Ranking minibinder variants against a DUF1788 protein

The target is a DUF1788 domain-containing protein from Bacilli.

Target sequence: MTENIKVRIEHLKEKMDDPKFQHNEGLSNEVGYYVFDYPADQELYMRKQIDKIQESPLAARVNLKVFDIYDIMMHLLKDQEKYTGSDPIPILEDIEKNQGFDVLIEQINNILEMSENNNLIVGYIKERIPEGDGQCIVFLTGLGKVYPIIRAHKILNTMHQVLDNNPVVMFYPGNYDEMSLRAFGEIKDQNYYRAFRID

Starting binder sequence: MEELKKKLKKVKDKLAVLRLFKQGKAIEAGEEDGEEYKEFDKIMSFNSALALAVLDGFFDDEEFSEEEIEEMIEEREKVLEEYE

This is the structural model for those sequences.
């Protein structure tokens, strides 16, 4: 288990250094979205490995941008204080207490504008990556932390329609197959998107 | 099996609520970099990832026994009690 993940991480590092990967070459009608799935019991090991990659000379060479979706959510929620004059967290806590978890989730998704392709999470990421093809590699993390407040399916569906210039690697705890990736793509339009599993 | 997964989901929902509001309070108090919060974050991350793997449909029912799911529920209930 851990040994296989070590080999896959080295393979990922090799792909990151490859100009063909950096520029999404060989992806005919598909966007450069990739899934690195891993056994959920390796969550803390993967966090450490991603931190090591982020701190490495490789990260600087490829301009690696790492986005933890849960941290982004928390930042954006707290950022509402600039516009409303009050901390939203106690308000959301009251909503959960009085109206329940489903209403809390609905309110958070409304605040983040998750019904839109250009939602606040996508906007946050877009502002922090360079313009143009092959200018960075993007890692998405925190999918276990943010579930079920924001679903990975929703993140993929909104992001790939707006952020398609640079390769994106989504780190997902669990076993992932190609049919799940095609279902995400086919739900949106007459063209399909598929995320490629990183072996 | 379906009833156990529904119970696990309810416990996971409660953990998500706990994490959200405890982190919100830690940010307000400037305590996010402290050892106590970092330990909480590690525990919550592990518990969240495992629950996601069971609930999001990437594992079929044959990979986890009812006893294993009951243990997952019990472990997460203990986390809820510890951190309130």
């Amino acid at each position: 288990m851990t040994e296989n993940i070590k080999v896959r991480i080295e393979h990922l590092k090799e792909k990151m250094d490859d100009p063909k990967f950096q520029h999404n070459e060989g992806l005919s009608n598909e966007v450069g979205y990739y899934v690195f799935d891993y056994p959920a019991d390796q969550e803390l090991y993967m966090r450490k490995q991603i931190d090591k990659i982020q701190e490495s000379p490789l990260a600087a060479r490829v301009n690696l941008k790492v986005f933890d979706i849960y941290d982004i959510m928390m930042h954006l929620l707290k950022d509402q204080e600039k516009y409303t004059g009050s901390d939203p967290i106690p308000i959301l806590e009251d909503i959960e207490k009085n109206q329940g978890f489903d209403v809390l989730i609905e309110q958070i998704n409304n605040i983040l504008e998750m019904s839109e392709n250009n939602n606040l999470i996508v906007g946050y990421i877009k502002e922090r990556i360079p313009e143009g093809d092959g200018q960075c590699i993007v890692f998405l993390t925190g999918l276990g932390k943010v579930y079920p407040i924001i679903r990975a399916h929703k993140i993929l569906n909104t992001m790939h329609q707006v952020l398609d210039n640079n390769p994106v690697v989504m780190f997902y705890p669990g076993n992932y197959d190609e049919m799940s990736l095609r279902a995400f793509g086919e739900i949106k339009d007459q063209n399909y998107y598929r995320a490629f599993r990183i072996d | 099996m379906e009833e156990l997964k529904k119970k696990l989901k309810k416990v996971k929902d409660k953990l998500a609520v706990l994490r959200l509001f405890k982190q919100g309070k830690a940010i307000e108090a400037g305590e996010e970099d402290g050892e106590e919060y970092k330990e909480f974050d590690k525990i919550m991350s592990f518990n969240s990832a495992l629950a996601l793997a069971v609930l999001d449909g990437f594992f079929d029912d044959e990979e986890f026994s009812e006893e294993e799911i009951e243990e997952m529920i019990e472990e997460r209930e203990k986390v809820l009690e510890e951190y309130e």

All structures and binding effects here are model predictions, so experiments could show something different.

1. F46Q is predicted to improve binding over the starting design. In binder helix 2, Phe46 rests against target Asp41, whereas Gln46 only grazes target Leu44. Elsewhere, binder Phe58 gains contact with target Ala183, and binder Lys12 stops packing against target Tyr147. Glutamine may suit this acidic patch better than an aromatic ring does, though the contacts give no firm explanation. F46Q is carried forward.

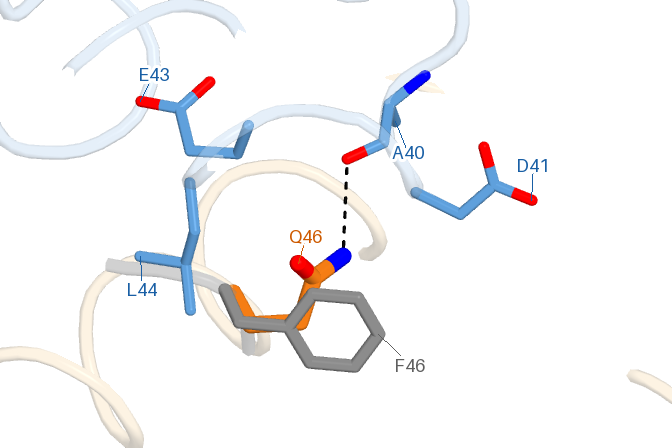
F46Q beside target Asp41 and Leu44, with the old side chain in gray, the new one in orange and target residues in blue. Throughout, dashed lines are the polar contacts of just the one model drawn; the description keeps to bonds found in a majority of the models.

2. F58R is less likely to bind, by the model, than the best design so far. Phe58, in a binder loop, lies against target Arg182 and Ala183 and has a backbone hydrogen bond with target Ser180. The variant cannot be placed reliably, perhaps because it trades nonpolar packing for a positive charge near target Arg182. Phe58 stays.

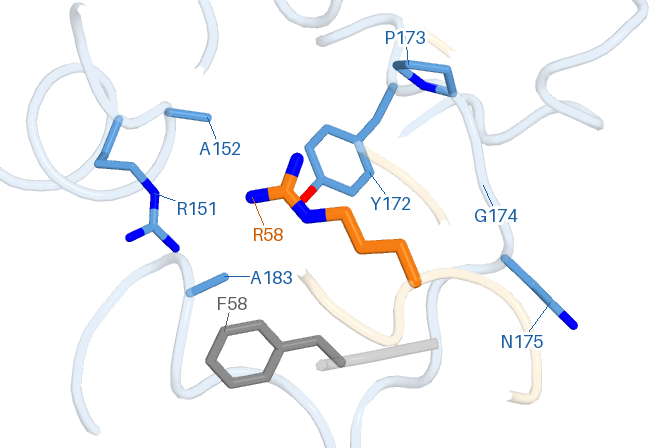
F58R, overlaid on the earlier design's pose, with target Arg151, Tyr172, Asn175 and Ala183.

3. F21K is predicted to be strongly deleterious. Phe21, in binder helix 1, nestles among target Ile89, Leu92, Glu93 and Leu104, and with lysine the model finds no dependable binding mode. A flexible, charged chain probably cannot replace the ring in this mostly hydrophobic site, even with an acid nearby. The substitution is dropped.

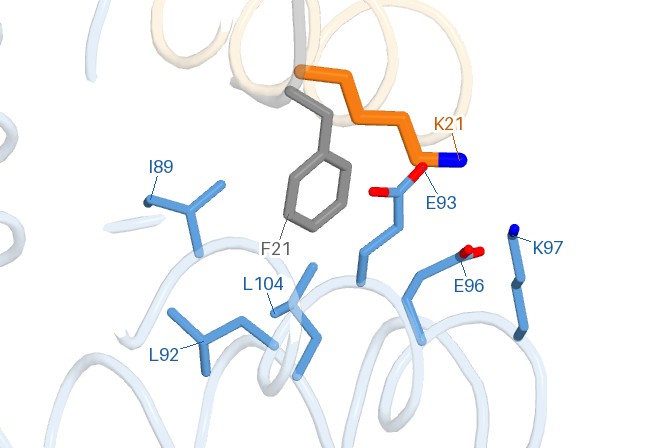
F21K, superimposed on the earlier pose, with target Ile89, Leu92, Glu93 and Leu104.

4. With F21V, the modelled interface deteriorates sharply, and the binder's placement is again uncertain. Valine is hydrophobic, but it is short and branches close to the backbone, so it probably cannot span target Ile89, Leu92 and Leu104 as the ring does. It is also a relatively poor helix former. The binder keeps Phe21.

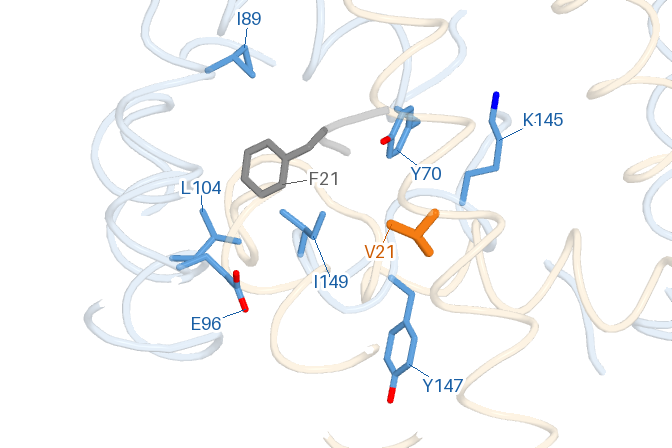
F21V, laid onto the earlier pose, with target Ile89, Glu96 and Leu104 among the residues drawn.

5. I27N+L55V is predicted to impair binding. Ile27 in binder helix 1 leans on target Met74 and Lys78, while Leu55 in helix 2 just brushes target Tyr147. The variant yields no trustworthy complex. Making one side chain polar and shortening the other could each cost nonpolar contact, but their effects cannot be separated. Neither is kept.

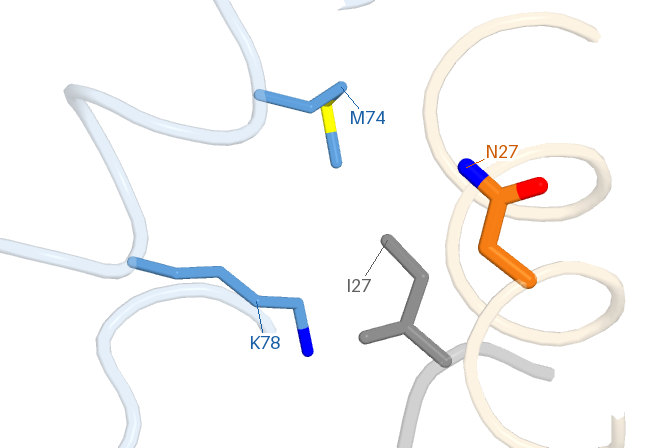
The I27N substitution beside target Met74 and Lys78.

6. E28R makes the design much less likely to bind, by the model. Glu28 in binder helix 1 forms a salt bridge with target Lys78, but also sits near the like charge of target Asp87. The arginine variant has no settled position on the target. A plausible cause is that a long, positive side chain crowds and repels target Lys78. The substitution is discarded.

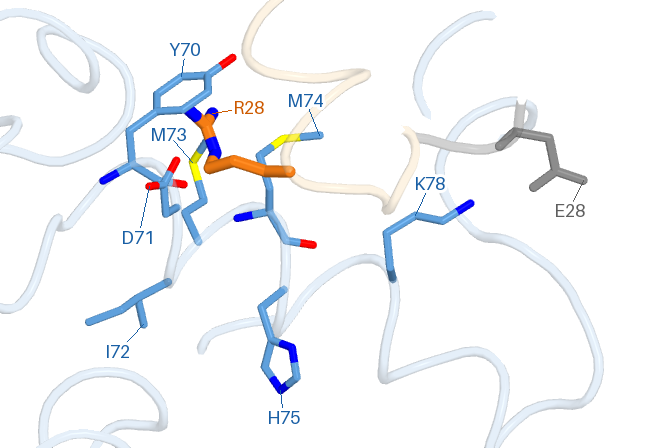
E28R, overlaid on the earlier pose, with target Asp71, Met74, His75 and Lys78.

7. S48G is predicted to be deleterious. Ser48 in binder helix 2 lightly touches target Gly144 and Lys145, while glycine makes no lasting contact. Binder Leu50 also loses its packing against target Ala40 and Asp41, as does binder Phe58 against target Ala183. Glycine's flexibility may loosen the helix, which would account for losses beyond the substituted site. Ser48 is retained.

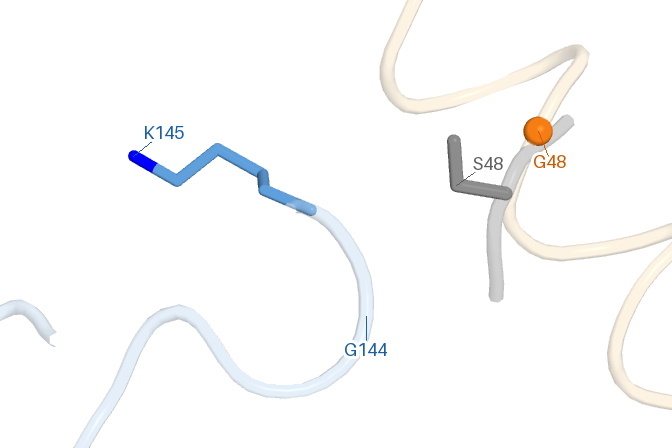
S48G next to target Gly144 and Lys145.

8. With L52F, the modelled interface improves. Leu52 in binder helix 2 contacts target Tyr147, Tyr172 and Pro173. Phenylalanine keeps these partners and also reaches target Leu143 and Gly144, so the larger ring seems to fill this aromatic-lined site better. Binder Lys12 regains its packing against target Tyr147, although binder Ile27 loses contact with target Met74 and binder Asp56 loses its salt bridge to target Arg151. L52F joins F46Q in the best design so far.

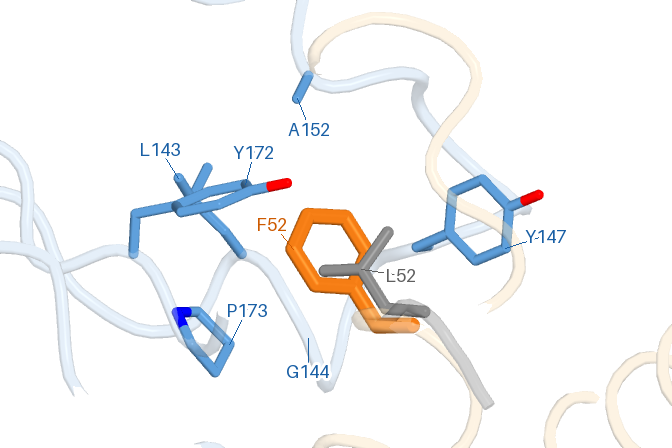
L52F among target Leu143, Gly144, Tyr147, Tyr172 and Pro173.

9. Q46N+D61N is less likely to bind, by the model. In the best design so far, binder Gln46 hydrogen-bonds to the backbone of target Ala40 and rests on target Asp41. The shorter Asn46 loses that bond and only skims the aspartate. Binder loop position 61 has no stable target contact either way, while binder Phe58 picks up target Phe184. Reduced reach at position 46 is a reasonable explanation, but D61N may contribute. Both are dropped.

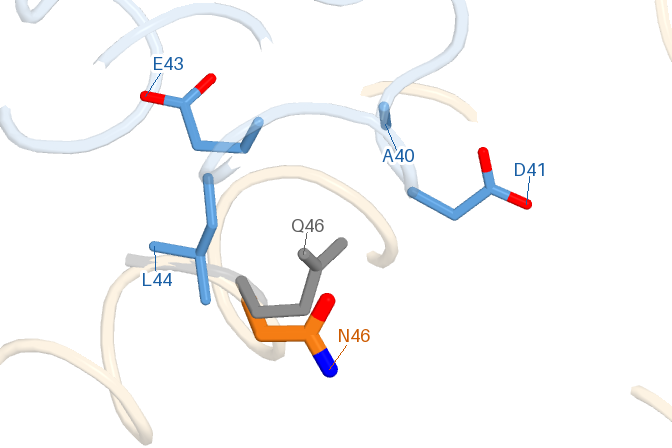
The Q46N substitution with target Ala40, Asp41, Glu43 and Leu44.

10. F21M is predicted to impair binding severely. Binder Phe21 still sits against target Ile89, Leu92, Glu93 and Leu104, and replacing it leaves no convincing bound arrangement. Methionine is fairly large and nonpolar, which suggests that the site needs the flat, rigid shape of the ring as well as its hydrophobicity. Phe21 remains.

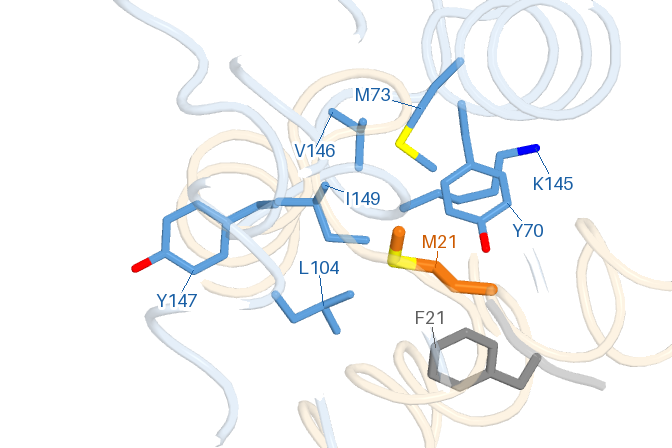
F21M, superimposed on the earlier pose, with target Tyr70, Met73 and Leu104 among the residues drawn.

11. R19M is predicted to be beneficial. Arg19 in binder helix 1 lies along target Tyr70 and Lys145, with its positive charge close to those of target Arg47 and Lys145. Methionine preserves the packing and adds a backbone hydrogen bond with Tyr70, so relief of repulsion is the likely benefit. New hydrogen bonds also link binder Lys12 to the backbone of target Gly144 and binder Gln23 to target Tyr70, while binder Ala16 settles against target Phe101. R19M is carried forward.

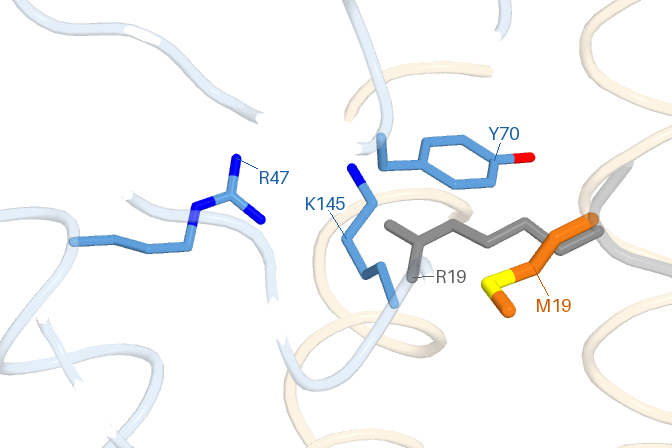
R19M near target Arg47, Tyr70 and Lys145.

12. With K12W+F21Y, the modelled interface deteriorates greatly. Lys12 in binder helix 1 hydrogen-bonds to the backbone of target Gly144 and Tyr147, and binder Phe21 occupies its hydrophobic site. The variant cannot be positioned with confidence. Tryptophan is unlikely to reproduce lysine's bonds, and tyrosine may push a hydroxyl into nonpolar surroundings. Either or both could be responsible, and neither is kept.

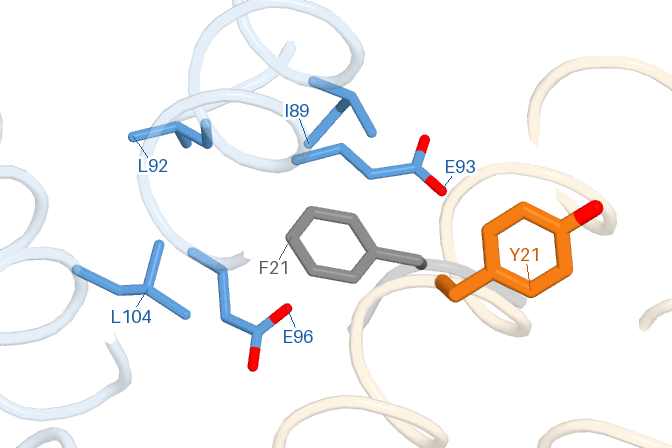
The F21Y substitution, laid onto the earlier pose, with target Ile89, Leu92, Glu93 and Leu104.

13. K25M+E28A is more likely to bind, by the model. In binder helix 1, Lys25 only grazes target Glu93, and Met25 has no persistent target contact. Binder Glu28, by now without its salt bridge, sits near the negative target Asp87, which the neutral Ala28 touches lightly. Removing that repulsion may outweigh the loss of a backbone hydrogen bond between binder Leu55 and target Tyr147, but neither substitution is tested alone. Both enter the best design so far.

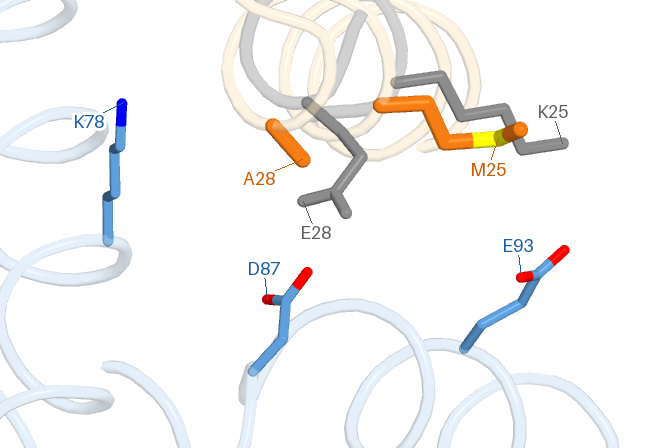
K25M+E28A with target Lys78, Asp87 and Glu93.

14. D41E+L55W is predicted to be highly deleterious. In helix 2, the binder's own Asp41 forms salt bridges with target Arg47 and Lys145, despite lying near target Asp71. Binder Leu55 rests on target Tyr147. No reliable complex emerges for the variant. The longer glutamate might misplace the charge, or tryptophan might be too bulky, and the paired change cannot tell these apart. Both are discarded.

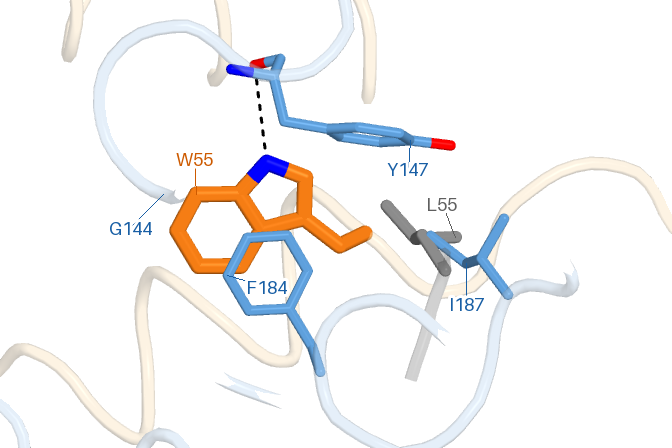
The L55W substitution with target Gly144, Tyr147, Phe184 and Ile187.

15. D56L is far less likely to bind, by the model. Asp56, at the end of binder helix 2, contacts target Tyr147 and makes both side-chain and backbone hydrogen bonds with target Tyr172. With leucine, the binding mode becomes uncertain. Its side chain cannot hydrogen-bond, so the loss of a polar anchor is a likely cause. Asp56 stays.

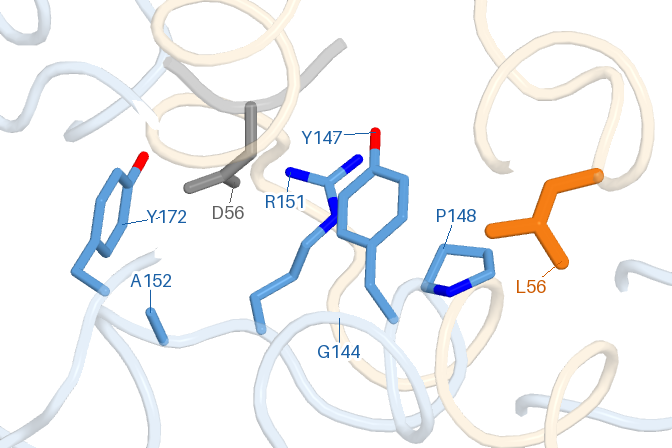
D56L, overlaid on the earlier pose, with target Tyr147, Arg151 and Tyr172.

The best design overall is variant 13, which carries R19M+K25M+E28A+F46Q+L52F. By the model, it is far more likely to bind than the starting design, and its interface is predicted with confidence.

Final binder sequence: MEELKKKLKKVKDKLAVLMLFKQGMAIAAGEEDGEEYKEFDKIMSQNSALAFAVLDGFFDDEEFSEEEIEEMIEEREKVLEEYE

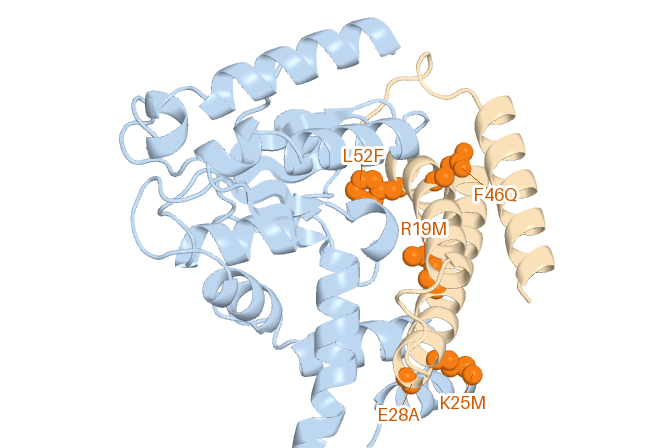
The whole final complex, with the target in pale blue, the binder in pale orange and the side chains that differ from the start as orange spheres.

For this target, the predictions favor a phenylalanine anchor on each of binder helices 1 and 2. Phe21 fits against target Ile89, Leu92 and Leu104, where lysine, valine and methionine all fare much worse. Phe52 suits the site around target Tyr147, Tyr172 and Pro173 better than leucine does. Nearby, the model prefers binder Asp56 for its hydrogen bonds to target Tyr172, Phe58 in the loop, and Gln46 over phenylalanine. The best design also keeps binder Lys12 bonded to the target backbone, binder Asp41 paired with target Arg47 and Lys145, and aliphatic side chains at binder positions 27 and 55, although these are tested only in paired substitutions.

Where a charge would face its like, the predictions favor neutral side chains: binder Met19 beside target Arg47 and Lys145 and, less certainly, binder Ala28 beside target Asp87. They argue against arginine at binder positions 19, 28 and 58, glycine within the helix at 48, and leucine at 56.